The starting design was a nanobody that sat against a largely helical surface of a J domain-containing protein from flowering plants (Mesangiospermae). No experiment stands behind the structures or binding outcomes described here; all are computed predictions.

Target sequence: MEGSVARELLGFPPDSRPSPSQVKAAYKRKAWESHPDRFPAHEKVSAESKFKSISEAYSLLQAGQFLAFIYFETASR

Starting nanobody: QLQLVESGGGLVQAGGSMRLSCAASRNIDDSPMGWHRQAPGKQRELVAKIFAGGTDTADSVKGRFTISRDNTKNTVYLQMNSLKVEDTAVYYCAAFDLDSDSIYWGQGTQVTVSS

The two are predicted to dock like this:
Amino acid sequence: MEGSVARELLGFPPDSRPSPSQVKAAYKRKAWESHPDRFPAHEKVSAESKFKSISEAYSLLQAGQFLAFIYFETASR
Amino acid sequence: QLQLVESGGGLVQAGGSMRLSCAASRNIDDSPMGWHRQAPGKQRELVAKIFAGGTDTADSVKGRFTISRDNTKNTVYLQMNSLKVEDTAVYYCAAFDLDSDSIYWGQGTQVTVSS
């Protein structure tokens, strides 16, 4: 999954640079909206697929923000 | 584990008002919380939700029900005005918990609207 797609899935412009706190808040909302536990049986497969995509997008954006932080910490030594 | 405890349900006449409360066992900050209801013979439906940056309510209750949150008490409220007989249901509180990636549900509270 590309970063632009992950940003769109969480409701951000694909070329934006949301903060860690913005990404976390967006994930919480999107996870609620797509969580299979809130849907009846005939909708759970679709909800689970969406929830999985939202979770992957969150993990990708978190990983990118963490790697950028580590790079700058190491570079400033 | 996150625990949710609903209160405030009961019997009310049509046109009346009632406020439901849902207390969380710990602080979950701005995590999404909401109210669902289930009438006899129907599926559970979302009534209102609150999240970082706003609220939303189902069309069937828009203008009559208001959700709010007091984070100092870890409590979310549902203010129900202009109640109708079709609002009769068991009302369930739900919350998303980031630590577990899970939805937690309360035990439910009965709301009965009589004509």
């Amino acid at each position: 999954m590309e970063g632009s797609v992950a940003r769109e899935l969480l409701g951000f412009p694909p070329d934006s640079r949301p903060s860690p706190s913005q990404v976390k808040a967006a994930y919480k909302r999107k996870a609620w909206e797509s969580h299979p536990d809130r849907f009846p049986a005939h909708e759970k497969v679709s909800a689970e697929s969406k929830f999985k995509s939202i979770s992957e997008a969150y993990s990708l954006l978190q990983a990118g923000q963490f790697l950028a932080f580590i790079y700058f910490e190491t570079a400033s030594r | 584990q996150l625990q949710l405890v609903e209160s405030g349900g009961g019997l009310v006449q049509a046109g009346g008002s009632m406020r439901l409360s849902c207390a969380a066992s710990r602080n979950i900050d701005d995590s999404p919380m909401g109210w669902h209801r289930q009438a006899p013979g129907k599926q559970r439906e979302l009534v209102a939700k609150i999240f970082a940056g706003g609220t939303d309510t189902a069309d069937s209750v828009k203008g009559r029900f208001t959700i709010s949150r007091d984070n100092t008490k870890n409590t979310v409220y549902l203010q129900m005005n202009s109640l109708k007989v079709e609002d009769t249901a068991v009302y369930y509180c739900a919350a998303f918990d980031l630590d577990s990636d899970s939805i937690y549900w309360g035990q439910g509270t009965q709301v009965t609207v009589s004509s």

Residues are numbered sequentially along each chain, not by an antibody scheme. The target's Trp32 lay at the centre of the interface, surrounded by the binder's Pro32, His36, Lys49, Ala94, Phe96 and Ile103. CDR3 also covered the target's Lys24, Tyr27, Lys28 and His35, while the framework reached its Arg38. Salt bridges joined the binder's Asp30 and Lys49 to the target's Lys28 and Glu33, respectively. Each mutant was made from, and compared with, the best design so far, called the working design.

The Ala95Tyr and Ser102Met substitutions together were predicted to reduce affinity sharply. The original CDR3 residues had only grazed the target, at Trp32 and His35 respectively. With both enlarged, the nanobody could not be placed reliably. Crowding is a possible cause, though neither substitution was tested alone.

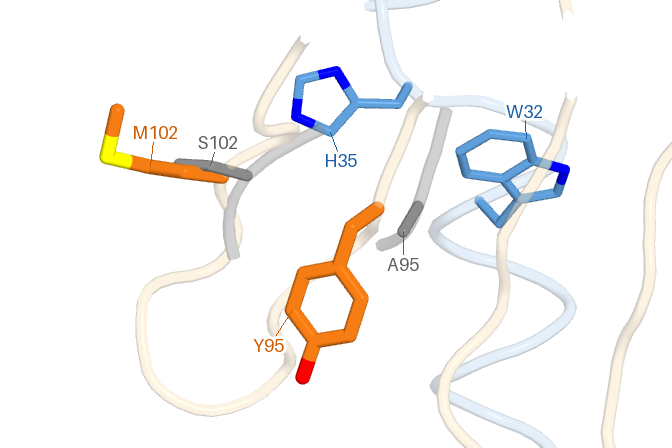
Ala95Tyr and Ser102Met with the target's Trp32 and His35; old side chains are gray, new ones orange and target residues blue. Only one of the repeated predictions is pictured each time, with dashes for its possible hydrogen bonds; the description keeps to bonds found in a majority of the models.

The Pro32Ile, Ile103Leu variant probably bound far worse, according to the prediction. Pro32 in CDR1 had rested on the target's Lys28 and Trp32, and Ile103 in CDR3 on its Trp32, His35, Asp37 and Arg38. Both positions stayed nonpolar, yet no dependable complex emerged to show what had been disturbed.

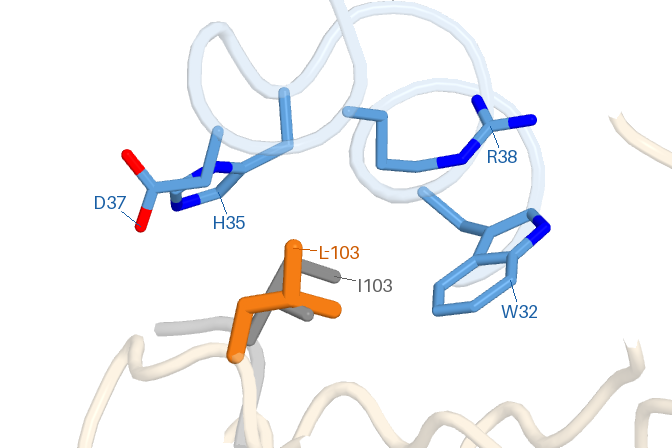
Ile103Leu with the target's Trp32, His35, Asp37 and Arg38.

Scoring Ser31Arg with Phe96Tyr suggested much poorer predicted binding, and the binding mode became uncertain. Ser31 in CDR1 had brushed the target's Lys28, while Phe96 in CDR3 had nestled among its Tyr27, Lys28, Ala31, Trp32 and His35. A positive charge near a lysine or a hydroxyl in a snug site could each have been costly.

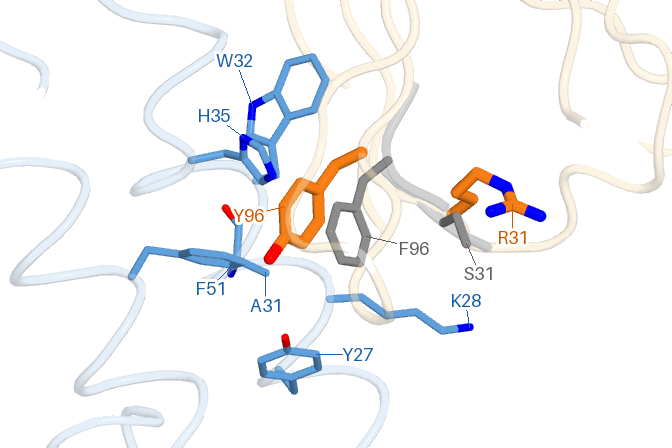
Ser31Arg and Phe96Tyr laid onto the earlier pose, with the target's Tyr27, Lys28, Ala31, Trp32, His35 and Phe51.

The short version for Ala52Leu with Phe96Leu: much worse binding was expected. Ala52 in CDR2 had only just reached the target's Ala25. Leucine added bulk there and, at position 96, removed a flat ring from the middle of the interface. No reliable pose was found, and the two effects could not be separated.

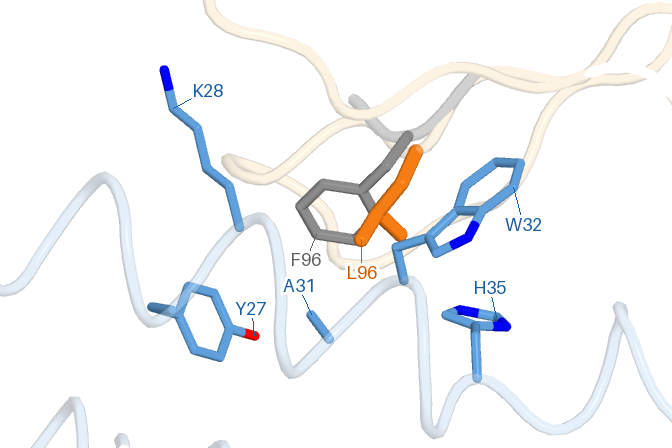
Phe96Leu laid onto the earlier pose, with the target's Tyr27, Lys28, Ala31, Trp32 and His35.

The Asp101His substitution was predicted to enhance affinity. Like the aspartate, this CDR3 histidine lay against the target's Tyr27, hydrogen-bonded to it and made a backbone hydrogen bond with the target's His35. Nearby, the binder's Phe96 and Ile103 lost contact with the target's His35 and Asp37, respectively. The contacts do not explain the gain, but a mostly neutral ring may suit a tyrosine neighbour better than a carboxylate does. This mutant became the working design.

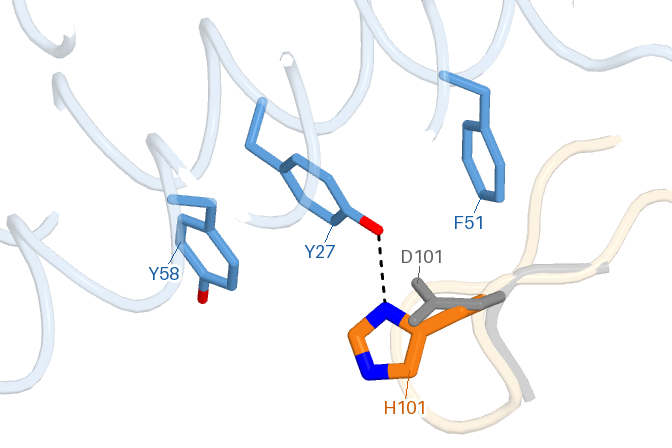
Asp101His with the target's Tyr27, Phe51 and Tyr58.

The Pro32Glu variant was predicted to bind far worse and had no convincing placement. Glutamate might seem a good partner for the target's Lys28, but the proline had also packed against the target's Trp32. A charge was probably unwelcome beside that large aromatic surface.

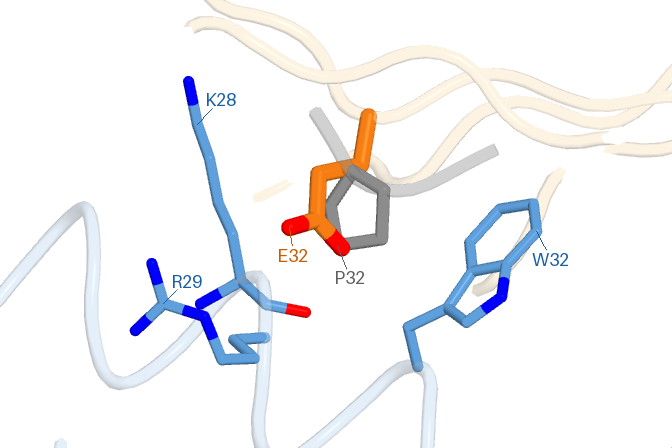
Pro32Glu with the target's Lys28, Arg29 and Trp32.

Scoring Met33Val suggested poorer binding in the model. Either residue at this CDR1 position only skimmed the target's Trp32. However, the binder's Lys49 came off that tryptophan, and its framework Arg44 lost a hydrogen bond to the backbone of the target's Asp37. The smaller side chain may have acted indirectly, by changing how the binding face was supported.

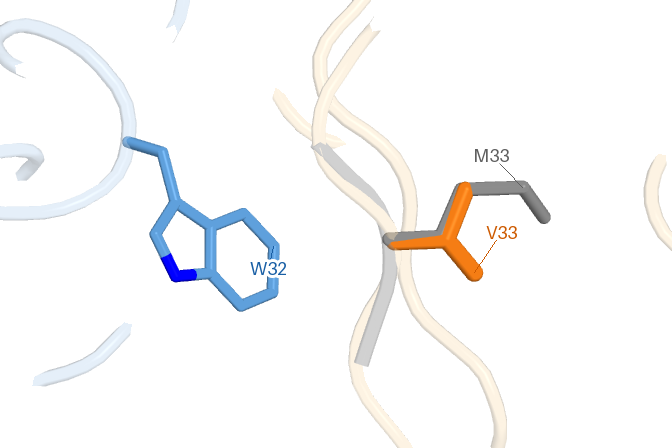
Met33Val with the target's Trp32.

For Pro32Val with Ile103Leu, the prediction in brief was much worse binding. Valine kept the contacts with the target's Lys28 and Trp32 and added Arg29, while leucine still met its Trp32, His35 and Arg38. Elsewhere, the binder's Phe96 left the target's Trp32, and His101 lost its backbone hydrogen bond to the target's His35. CDR3 may have shifted, although these changes hardly account for so large a drop.

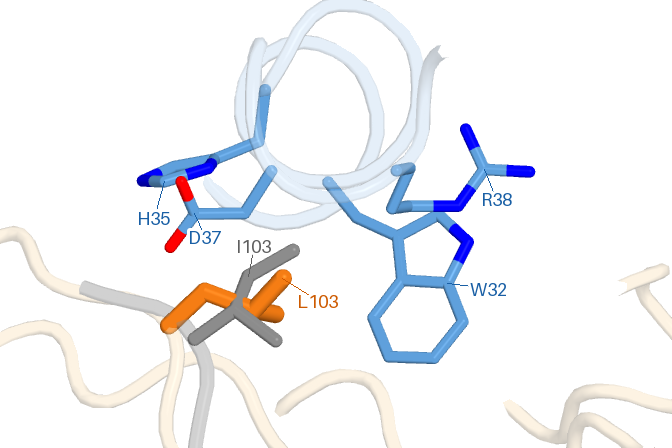
Ile103Leu beside the target's Trp32, His35, Asp37 and Arg38.

The Gly34Arg and Leu98Gln substitutions greatly reduced computed affinity and left the pose unresolved. Gly34 in CDR1 had lain just within reach of the target's Trp32, where an arginine may not fit. Leu98 in CDR3 had offered a nonpolar surface to the target's Lys24, Tyr27, Lys28 and Tyr58, and glutamine made it polar. Either could have been responsible.

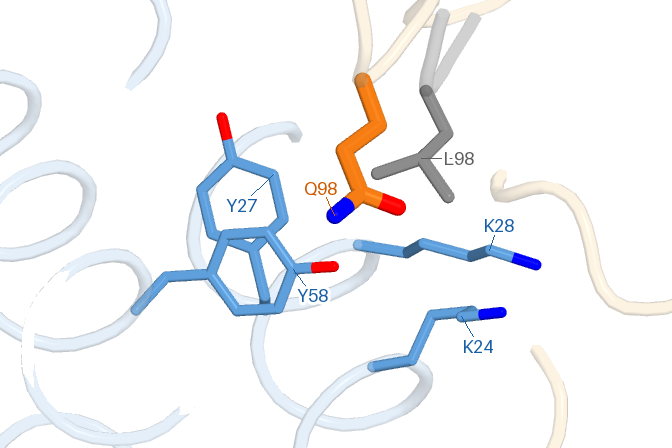
Leu98Gln laid onto the earlier pose, with the target's Lys24, Tyr27, Lys28 and Tyr58.

The Pro32Val, Leu98Ala variant probably bound worse, as modelled. Valine again added the target's Arg29 to its contacts, while alanine retained the target's Tyr27 and Lys28 but fell short of Lys24 and Tyr58. The binder's Asp99 gained a salt bridge to that Lys24, and its Phe96 exchanged the target's Trp32 for His35. With gains and losses mixed, the cause was unclear.

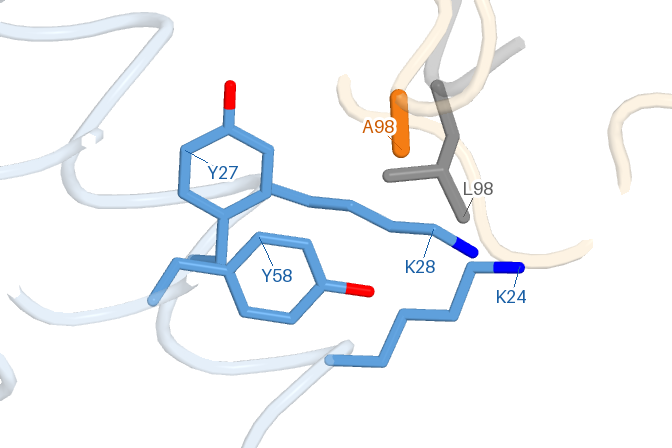
Leu98Ala with the target's Lys24, Tyr27, Lys28 and Tyr58.

Scoring Gly54Ser with Leu98Ala suggested better predicted binding. Position 54 in CDR2 made no lasting contact before or after, and Ala98 again touched only the target's Tyr27 and Lys28. The binder's Asp30 gained a backbone hydrogen bond to that lysine, and its Phe51 spread onto the target's Ala25 and Lys28. The binder's Lys49 lost its salt bridge to the target's Glu33 but also escaped the like charge of Arg29, and the binder's Phe96 parted from the target's Trp32. The nanobody seems to have settled differently, though neither substitution can take sole credit. Both joined His101 in the working design.

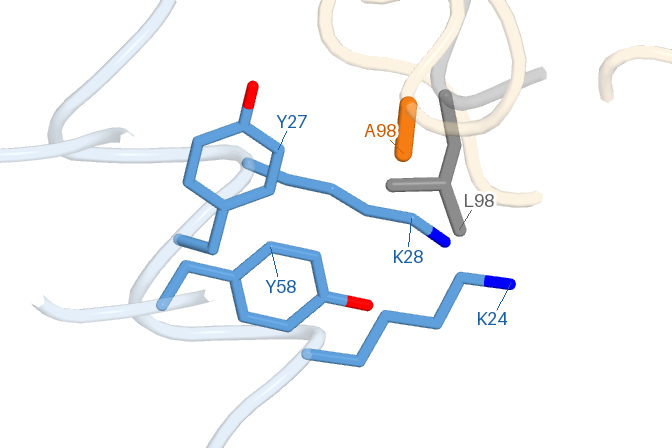
Leu98Ala beside the target's Lys24, Tyr27, Lys28 and Tyr58.

The short version for Thr57Tyr with Ile103Leu: likely no change in predicted binding. Position 57 in CDR2 formed no stable contact with either side chain. Leucine kept the target's Trp32, His35 and Arg38 but not Asp37, and the binder's His101 again lost its backbone hydrogen bond, this time without an evident net cost. Neither substitution was kept.

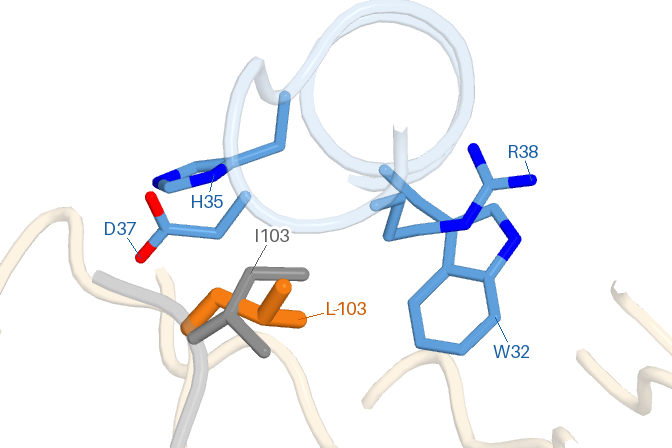
Ile103Leu shown with the target's Trp32, His35, Asp37 and Arg38.

The Pro32Val substitution alone was roughly neutral for computed affinity and was not adopted. Valine, similar to proline in size and also nonpolar, covered the same target residues, Lys28 and Trp32. The salt bridge from the binder's Asp30 to that lysine disappeared with little apparent effect.

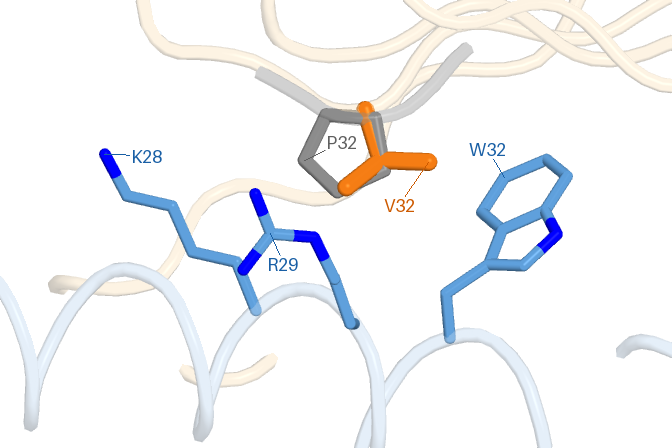
Pro32Val with the target's Lys28, Arg29 and Trp32.

The Gly34Ile, Asp99Arg variant was expected to bind far worse, and its position on the target was uncertain. Isoleucine put a branched side chain where glycine had grazed the target's Trp32. In CDR3, arginine replaced the acidic partner of the target's Lys24 with a like charge. Crowding and repulsion are both plausible explanations.

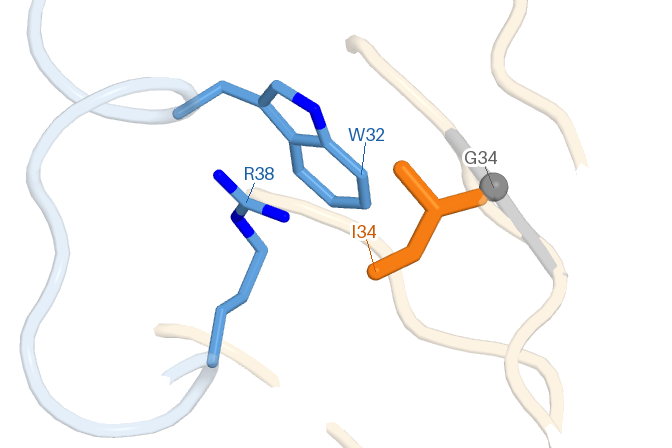
Gly34Ile laid onto the earlier pose, with the target's Trp32 and Arg38.

Scoring Met33Ile suggested about the same binding in the model, so the working design kept methionine. Contact with the target's Trp32 remained marginal, and the binder's Asp30 lost its salt bridge to the target's Lys28. Isoleucine is closer to methionine in volume than valine is, which may be why it was better tolerated.

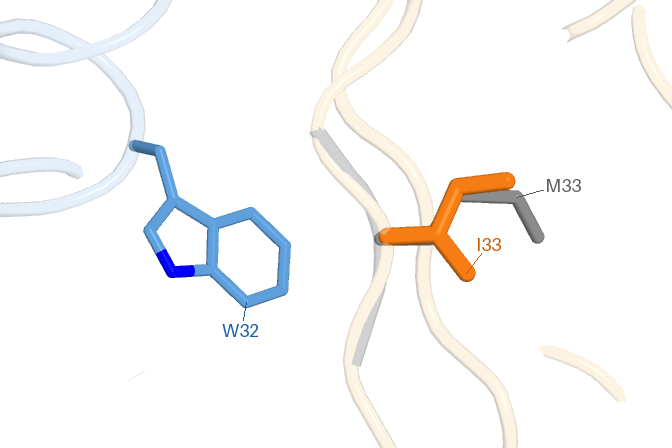
Met33Ile with the target's Trp32.

For Phe51Trp, the prediction came down to much worse binding. The CDR2 phenylalanine had lain across the target's Ala25, Lys28 and Arg29, whereas tryptophan met only Arg29. The binder also lost the backbone hydrogen bond from Asp30 to the target's Lys28, the packing of His36 against the target's Arg38, and the hydrogen bond from Arg44 to the target's Asp37 backbone. Such scattered losses suggest that the larger ring displaced the whole binding face.

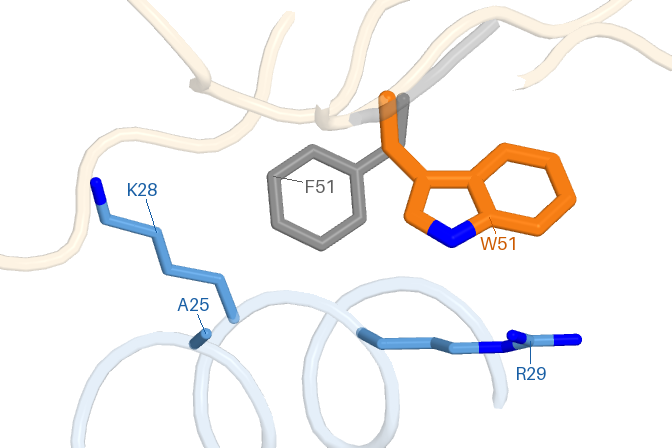
Phe51Trp with the target's Ala25, Lys28 and Arg29.

The Pro32His and Gly34Thr substitutions were predicted to reduce affinity severely. Proline had leaned on the target's Lys28 and Trp32, and glycine had lightly touched the same tryptophan. Larger, more polar residues may have left that ring too little room, but there was no trustworthy pose to confirm this or apportion the blame.

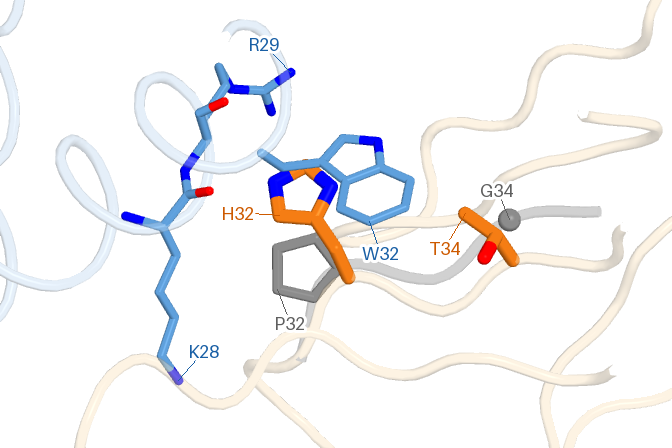
Pro32His and Gly34Thr with the target's Lys28, Arg29 and Trp32.

The Ser31Asp, Pro32Val variant probably bound better, going by the prediction. Valine preserved the packing against the target's Lys28 and Trp32, the binder's Asp30 lost its salt bridge, and position 31 had no persistent contact before or after. Since Pro32Val alone had been neutral in the same working design, the gain points to Asp31, alone or in concert with valine. No direct contact explains it, but the added negative charge may have attracted the target's Lys28 and Arg29 from a distance. Both substitutions were carried forward.

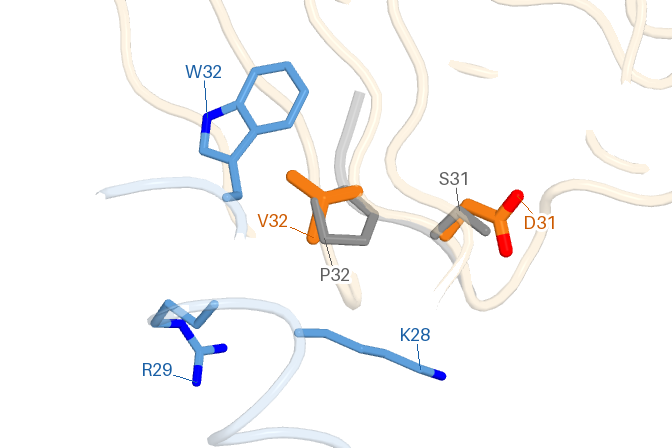
Ser31Asp and Pro32Val with the target's Lys28, Arg29 and Trp32.

Scoring Ala94Arg suggested far poorer predicted binding, with no well-defined complex. The alanine, at the base of CDR3, had sat directly against the target's Trp32. A long, charged side chain probably could not fit there, and the target's nearby Arg38 may also have repelled it.

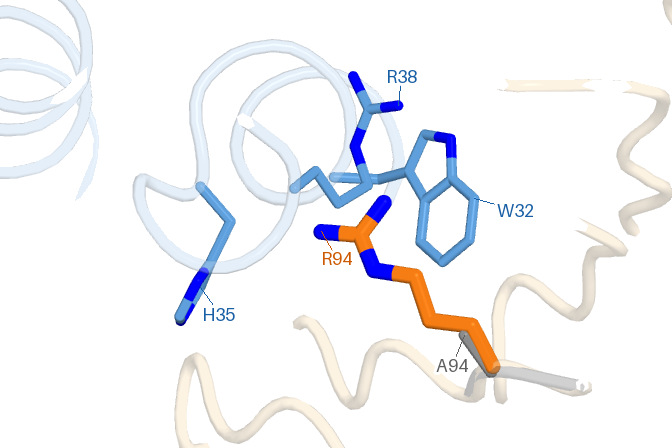
Ala94Arg laid onto the earlier pose, with the target's Trp32, His35 and Arg38.

The best design overall carried Ser31Asp, Pro32Val, Gly54Ser, Leu98Ala and Asp101His. It was predicted to bind far better than the starting nanobody, and its interface was modelled with confidence.

Final nanobody: QLQLVESGGGLVQAGGSMRLSCAASRNIDDDVMGWHRQAPGKQRELVAKIFAGSTDTADSVKGRFTISRDNTKNTVYLQMNSLKVEDTAVYYCAAFDADSHSIYWGQGTQVTVSS

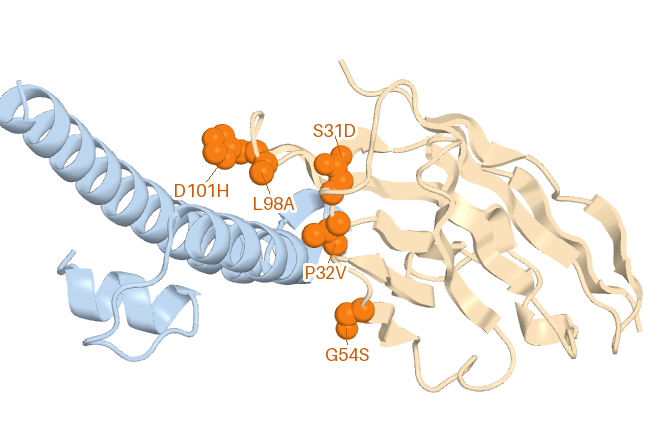
The final complex, with the target pale blue, the binder pale orange and side chains that differ from the start as orange spheres.

The predictions favor a binder that fits closely around the target's Trp32, using Val32, His36, Lys49, Ala94 and Ile103. Binder position 32 suits a compact nonpolar residue, proline or valine, and position 94 a small one. Gly34 and Phe96 are safest left alone: every mutant that changed either fared far worse, although each carried a second substitution. Isoleucine is the safer choice at 103, where leucine was tolerated in only one pairing, and methionine or isoleucine is preferred to valine at 33.

Along the target's stretch from Lys24 to Arg29, the predictions favor phenylalanine at binder position 51 and histidine at 101, the latter against the target's Tyr27. Acidic binder residues appear to suit this basic stretch, with Asp99 pairing with the target's Lys24 and Asp31 perhaps acting at longer range. Alanine can serve at 98, though it was part of an improvement only alongside Ser54. The changes to avoid are glutamate at 32, arginine at 94 and tryptophan at 51 and, less certainly, added bulk at 34 or new positive charge facing the target's lysines.